# A nanobody against a MerR family regulator

The target is a MerR family transcriptional regulator from Salinisphaera, possibly just one domain of it.

Target sequence: MSDIHAPSLVCEHLPGDHTVSLGQLARACDMHAEWIIELVEHGVIEPAARHRGPQDVTVWYFSTTHLVRARRAARLHRDLAVNTPGLALALELMDEITTLRAELDATRERTPPASARD

Starting nanobody: EVQLVESGGGLVQPGGSLRLSCVGSGRTDDISVMGWYRQAPGQEPEFLARIDIYGNIKYADSVKGRFTISRDLAKSTVYLQMDYLKPEDTAVYYCNARTLFEDGPAWGQGTQVTVSS

Backbone model:
């Protein structure tokens, strides 16, 4: 398995419950690795980064959360032809809407579906 | 659209524990938030917990410290670990999920939890 699809990224060493490689991310989005790098550069996803190795290369560590967010970005990019700065804004707004709606559910939603209430 | 199926309910003695699971299927990539509610007969539904795709969690005060929500994003699954169960926790427990592209949450069918000796 190759972990060198872009600037020396190594996901195997990240502590935690799940580690996603740059290649896996690009494949899941049906996009090239360069597009994932652009997402990172514009702050659409913010992986953990370390410098290590004899060449002092940057190592990015991706999570499952980054995978989900990148796939959402890919859908917006394909569906709306939004450039990467626009993706950053759109995803922030959608996150806020989701949070606000979930808060409303917790205060308004008093009744599960009727079939579940007998 | 997203379909949700709860499991893990049952009969348990006071002080016992149960772990509920809720598995999503369908367009699960669109899920932003998953949560748990419960409803006892003759009572209003009660919010228990929610977790978003970033791991941000909220609990109702009534269950804080006893219930723990967690998730497995790869399996589109959310869990509710319930410890130190009391008779007043007896209810039908429901999972829900929100997506950006739907007006309201999707709901599961519910799973019965009964706390009795």
């Amino acid at each position: 398995m190759s972990d060198i699809h872009a600037p020396s990224l190594v996901c195997e060493h990240l502590p935690g419950d799940h580690t996603v490689s740059l290649g896996q991310l690009a494949r899941a989005c049906d996009m090239h690795a360069e597009w994932i790098i652009e997402l990172v550069e514009h702050g659409v996803i913010e992986p953990a980064a370390r410098h290590r190795g004899p060449q002092d290369v940057t190592v990015w560590y991706f999570s499952t959360t980054h995978l989900v967010r990148a796939r959402r970005a890919a859908r917006l990019h394909r569906d709306l032809a939004v450039n990467t700065p626009g993706l950053a804004l759109a995803l922030e707004l959608m996150d806020e809407i989701t949070t606000l709606r979930a808060e409303l559910d917790a205060t308004r939603e008093r009744t599960p579906p009727a079939s579940a209430r007998d | 659209e997203v379909q949700l199926v709860e499991s893990g309910g049952g009969l348990v003695q006071p002080g016992g524990s149960l772990r509920l699971s809720c598995v999503g299927s369908g367009r699960t990539d669109d899920i932003s938030v998953m949560g748990w509610y419960r409803q006892a007969p003759g009572q209003e539904p009660e919010f228990l917990a929610r977790i978003d795709i970033y791991g941000n969690i909220k609990y109702a005060d009534s269950v804080k410290g006893r219930f723990t929500i967690s998730r497995d994003l790869a399996k589109s699954t959310v869990y509710l670990q319930m410890d130190y169960l009391k008779p007043e926790d007896t209810a039908v427990y429901y999972c829900n999920a929100r997506t950006l592209f739907e007006d309201g949450p999707a709901w599961g069918q519910g799973t019965q939890v009964t706390v009795s000796s």

The site spans two helical stretches of the target, T64 to L76 and M94 to A106, and the loop from E109 to P113. Both chains are numbered sequentially, without an antibody numbering scheme. All structures and outcomes here are computed predictions, untested by experiment.

## CDR3 and the other binding loops

What does L100K, in the nanobody's CDR3, do to the starting design?

It is predicted to be very harmful. Leucine rests against target M94, while the lysine mutant cannot be placed reliably. A charge probably suits this greasy contact poorly.

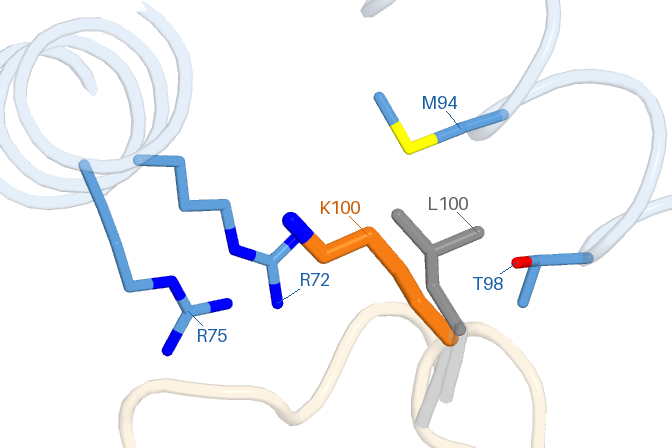
L100K near target R72, R75, M94 and T98, with the old side chain gray, the new one orange and target residues blue. Dashes in these pictures mark polar contacts in a single prediction; the description keeps to bonds found in a majority of the models.

How does P105K, also in CDR3, fare?

This replacement is predicted to destabilize the complex severely. Proline only grazes target D105, and although lysine could in principle pair with that acid, no dependable binding arrangement emerges.

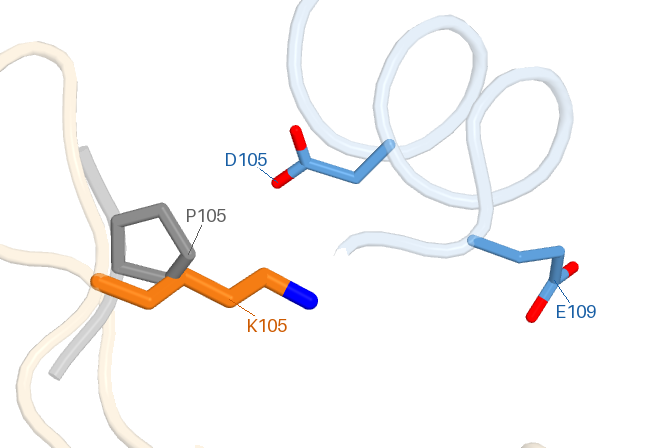
P105K near target D105 and E109.

What happens when Y54N in CDR2 accompanies R98D in CDR3?

The pair is predicted to do great harm. Y54 lies against target T65 and hydrogen-bonds to R69 and D95, while binder R98 forms a salt bridge with target D105. The mutant has no trustworthy pose, and either replacement could be responsible.

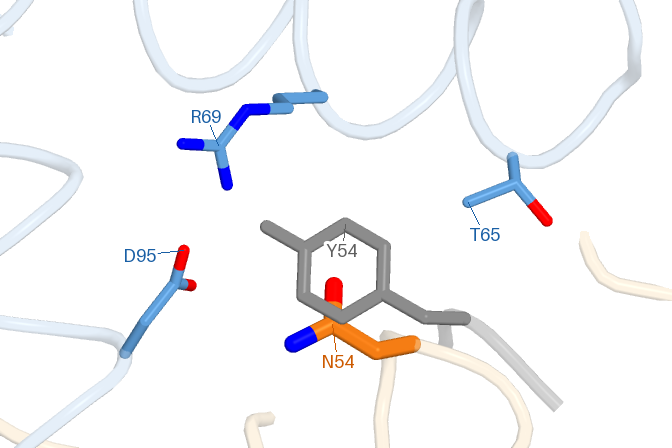
Y54N near target T65, R69 and D95.

What about P105G?

Glycine is predicted to be harmful, and leaves the pose uncertain. Since proline hardly contacts the target, its value may lie in stiffening CDR3, which flexible glycine cannot do.

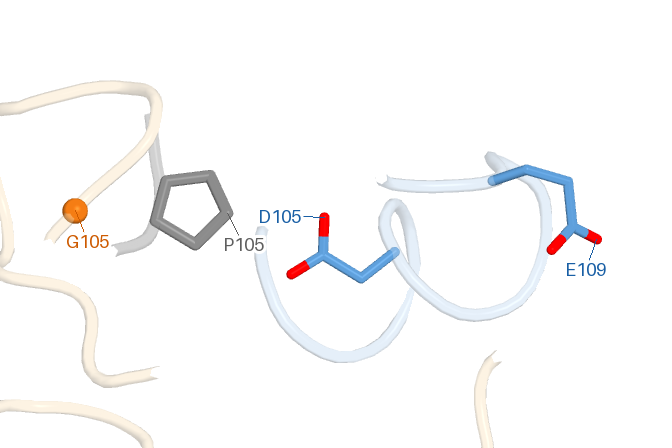
P105G near target D105 and E109.

How does R27Q in CDR1 fare together with L100F?

The pair is predicted to stabilize the complex and becomes the running best. Q27 makes no lasting contact but removes a positive charge near target R75. F100 keeps leucine's contact with target M94, reaches I97 and adds a backbone hydrogen bond to R101. Less repulsion and fuller packing could both contribute.

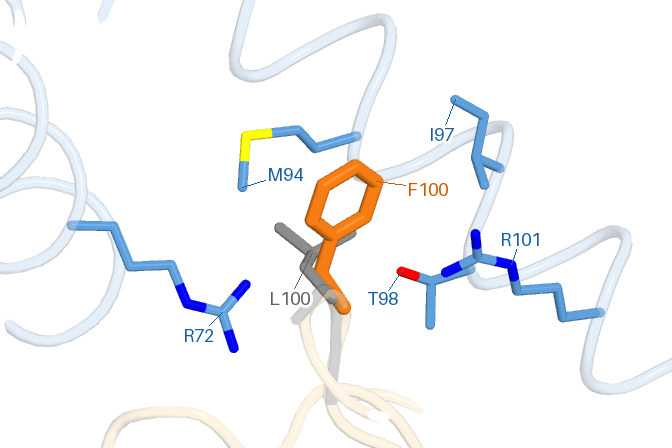
L100F near target R72, M94, I97, T98 and R101.

## The edges of the site

What does R50N, in CDR2, do to the running best?

A large destabilization is predicted. Arginine lies over target A102 and forms a salt bridge with E103, whereas the mutant has no reliable placement. Asparagine may be too short to cover this surface.

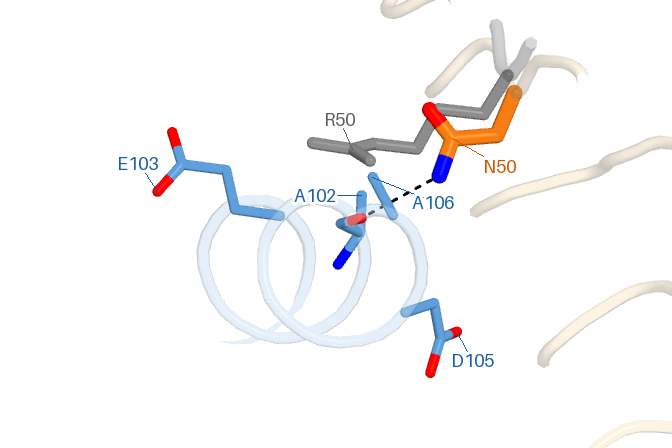
R50N near target A102, E103, D105 and A106.

How does P105I compare?

It is predicted to be harmful. Where proline brushes target D105 and R117, isoleucine meets R110, and the nanobody shifts. Contacts appear with the target's tail, but hydrogen bonds to target R72 and T65 disappear. All three replacements of this proline fare worse, consistent with a role in shaping the loop.

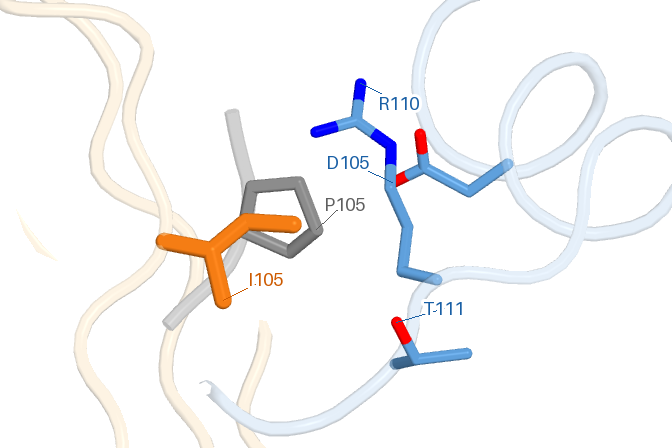
P105I near target D105, R110 and T111.

What follows from I31T in CDR1?

The replacement is predicted to be helpful and is carried forward. The backbone hydrogen bond from I31 to target R72 goes, and threonine has no persistent contact, though binder I53 gains packing against target T65. These contacts do not clearly explain the gain.

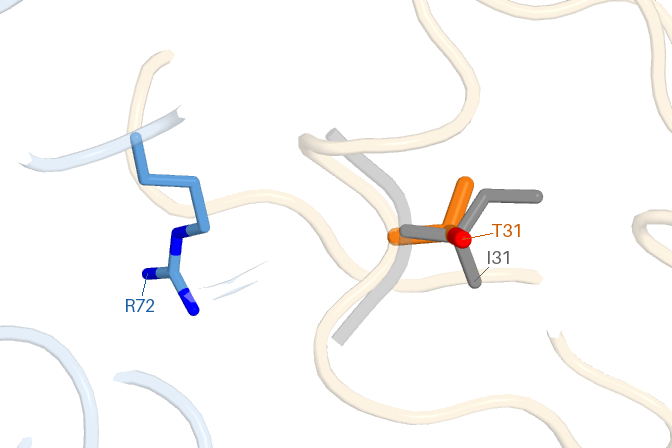
I31T near target R72.

And I53S, in CDR2?

This mutant is predicted to destabilize the complex. Isoleucine packs against target T65 and hydrogen-bonds to it through the backbone. Serine bonds to target D95 instead, and neighbouring Y54 also loses its packing on T65. The contacts gained here and in CDR1 apparently fail to compensate.

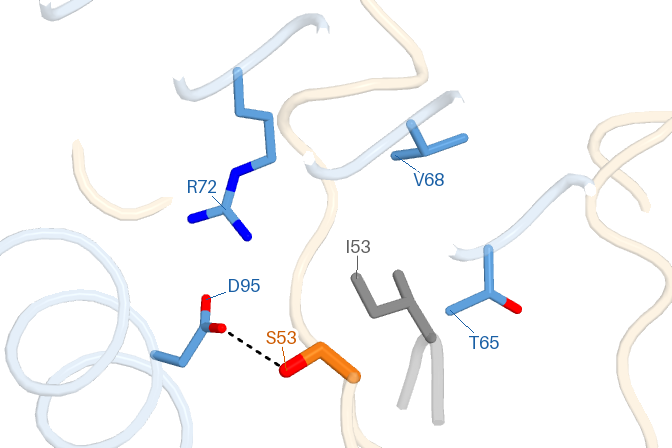
I53S near target T65, V68, R72 and D95.

## CDR1 and CDR3 across the two helices

What is the effect of S32I in CDR1 with F100L?

Together they are predicted to be highly harmful, with no credible pose. S32 hydrogen-bonds to target R72, which an isoleucine side chain cannot do, and leucine offers less surface than F100 to target M94 and I97. This mutant cannot separate the two effects.

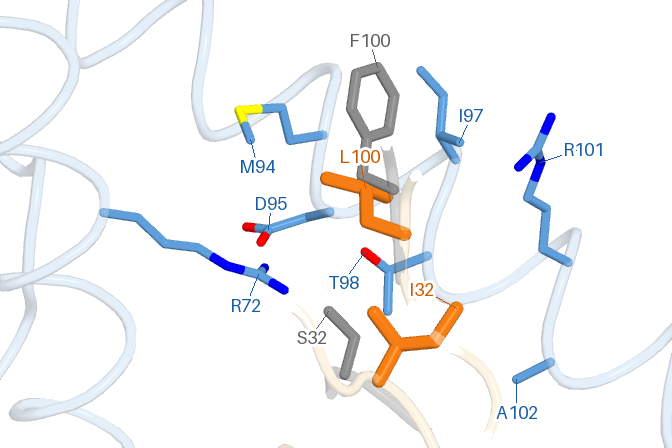
F100L and S32I near target R72, M94, I97, T98 and R101.

How does D29V in CDR1 fare with F100M?

The complex is predicted to be strongly destabilized. Valine cannot keep the salt bridge from D29 to target R71, and methionine trades the ring beside target M94 and I97 for a flexible chain. With the pose unresolved, either may be at fault.

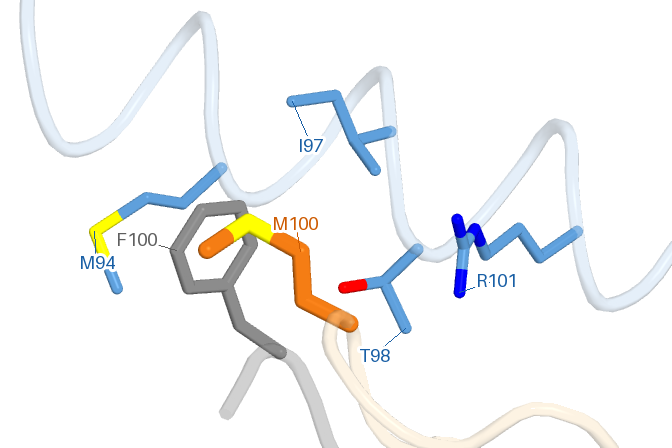
F100M near target M94, I97, T98 and R101.

What does V33L do in CDR1?

Leucine is predicted to be harmful. Valine touches target T98 and A102, but leucine keeps only T98, and framework Y37 loses its hydrogen bond to the backbone of target A106. The longer side chain may disturb how the nanobody sits on the helix.

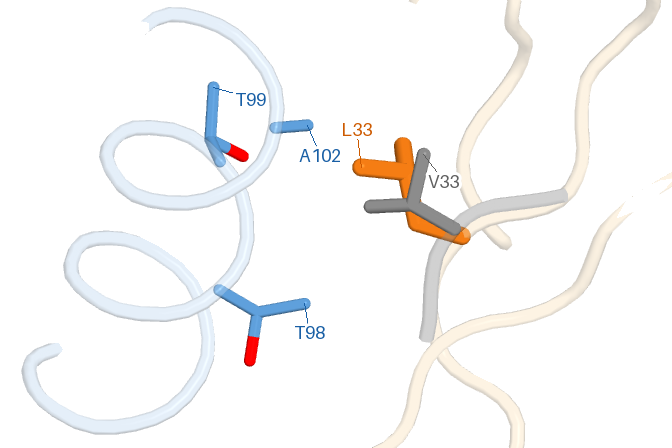
V33L near target T98, T99 and A102.

What happens with D29Q and F100W?

Severe harm is predicted, and the mutant finds no dependable position. Glutamine lacks the charge that pairs with target R71, and tryptophan could crowd the patch at target M94 and I97. Neither explanation is tested separately.

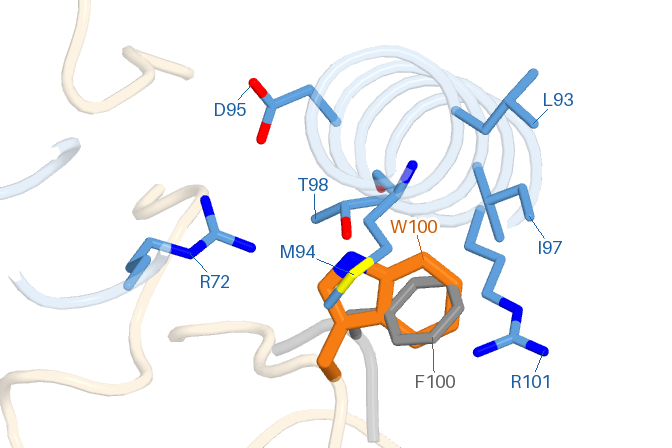
F100W near target R72, M94, I97, T98 and R101.

What does F100L do alone?

It is predicted to destabilize the complex greatly. Leucine retains target M94 but loses I97 and the backbone hydrogen bond to R101. This isolates the value of phenylalanine and suggests that it contributed to the earlier gain alongside R27Q.

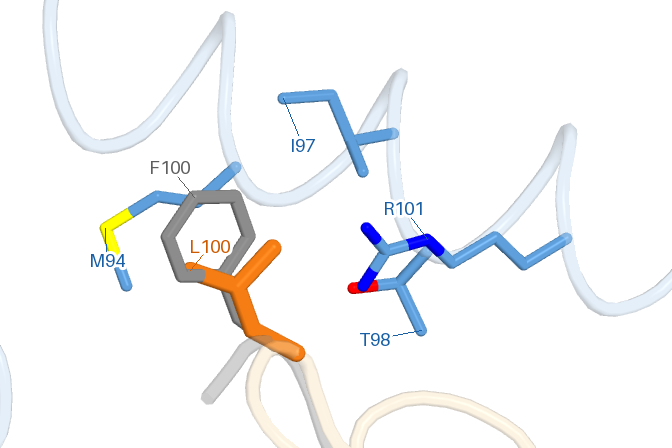
F100L near target M94, I97, T98 and R101.

## Around target T98 to E103

How does R50W fare with R98V?

This mutant is predicted to stabilize the complex and takes over as the running best. Where R50 touches target E103, tryptophan covers T99, A102 and E103. V98 gives up the salt bridge to target D105, but removes a like charge beside R101 and packs against T98, R101 and A102. Binder K58 also gains a salt bridge with target E103. Broader nonpolar coverage plausibly helps, though neither replacement can be credited alone.

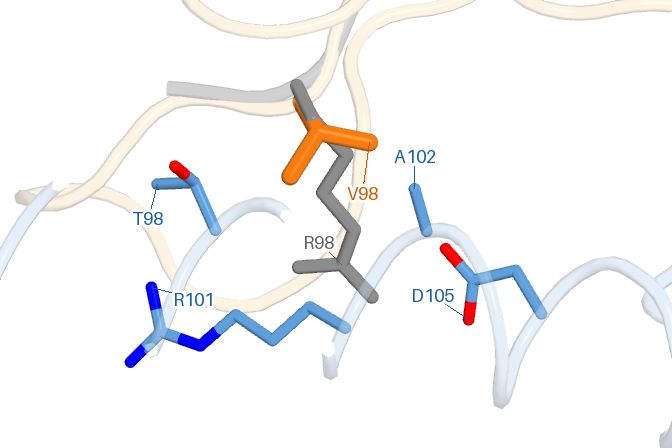
R98V near target T98, R101, A102 and D105.

What do D29Q and S32D do together?

They are predicted to be very harmful. D32 turns serine's hydrogen bond with target R72 into a salt bridge, but Q29 loses aspartate's bonds to target R71 and R72. The pose shifts, and binder K58 loses its salt bridge. An acid at 32 seemingly cannot stand in for one at 29, and may itself be disruptive.

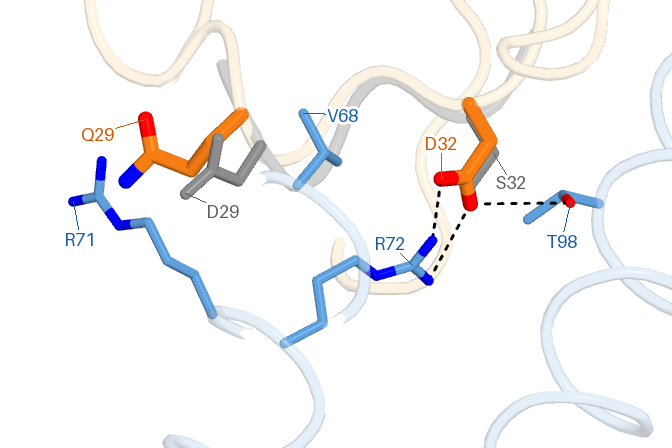
D29Q and S32D near target V68, R71, R72 and T98.

How do S32I and F100L fare on the present running best?

Once again, a large destabilization is predicted, without a reliable pose. The pair removes the hydroxyl that meets target R72 and the ring that now spans target M94, I97 and T98. W50 and V98 evidently do not make up for this.

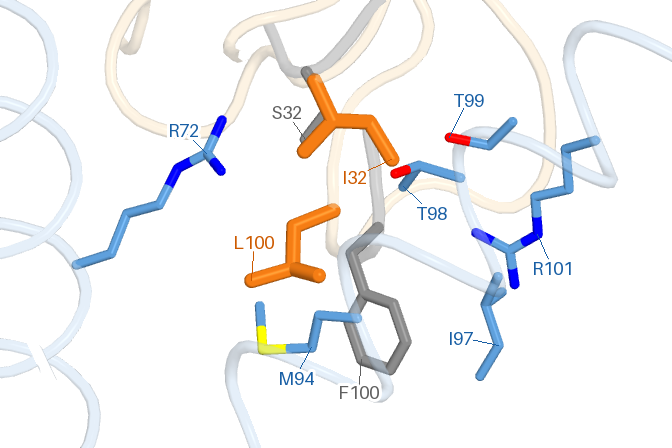
F100L and S32I, laid onto the earlier design's pose, near target R72, M94, I97, T98 and R101.

What comes of Q27Y with W50Y?

The combination is predicted to be strongly harmful. Q27 only skims target R75, and Y27 makes no stable contact. Y50 adds a hydrogen bond to target E103 but loses tryptophan's contact with T99, while binder I53 and F100 lose some packing. Reduced coverage is a plausible cause, although Q27Y may contribute.

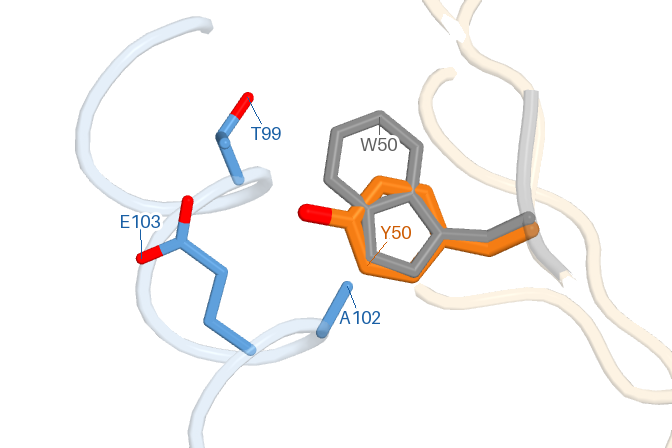
W50Y near target T99, A102 and E103.

## The whole interface

The best design carries R27Q, I31T, R50W, R98V and L100F. It is predicted to form a far more stable complex than the starting nanobody, with a confidently modelled interface.

Final nanobody: EVQLVESGGGLVQPGGSLRLSCVGSGQTDDTSVMGWYRQAPGQEPEFLAWIDIYGNIKYADSVKGRFTISRDLAKSTVYLQMDYLKPEDTAVYYCNAVTFFEDGPAWGQGTQVTVSS

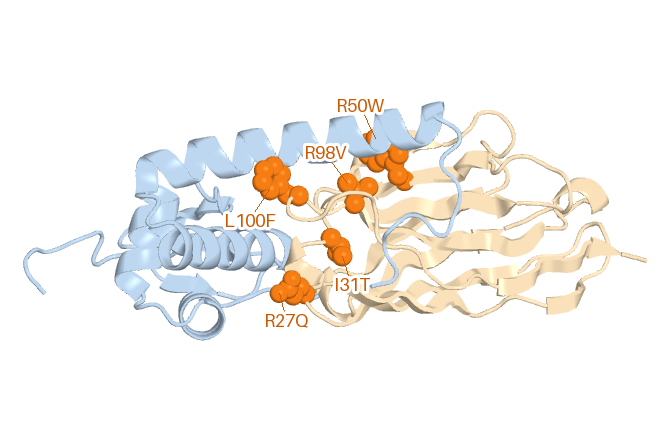
The final complex, with the target pale blue, the nanobody pale orange and side chains that differ from the start as orange spheres.

The predictions favor nonpolar coverage of the target's M94 to A106 helix. The clearest preference is for phenylalanine at binder position 100, against target M94, I97 and T98. Binder W50 and V98 are favored as a pair around target A102, with compact V33 beside them.

On the other helix, the favored design meets target R71 and R75 with binder D29 and D30, and target R72 with S32. Binder I53 and Y54 cover target T65, and Y54 hydrogen-bonds to R69 and D95. Support for D29, S32 and Y54 comes from contacts and paired replacements only, and D30 is never varied. Framework Y37, P45 and W107, also unvaried, hold the target from D105 to P113.

Away from direct contact, the predictions favor binder T31 and P105. They argue against lysine or leucine at 100, short polar residues at 50 or 53, leucine at 33 and, more tentatively, positive charges beside target R75 and R101.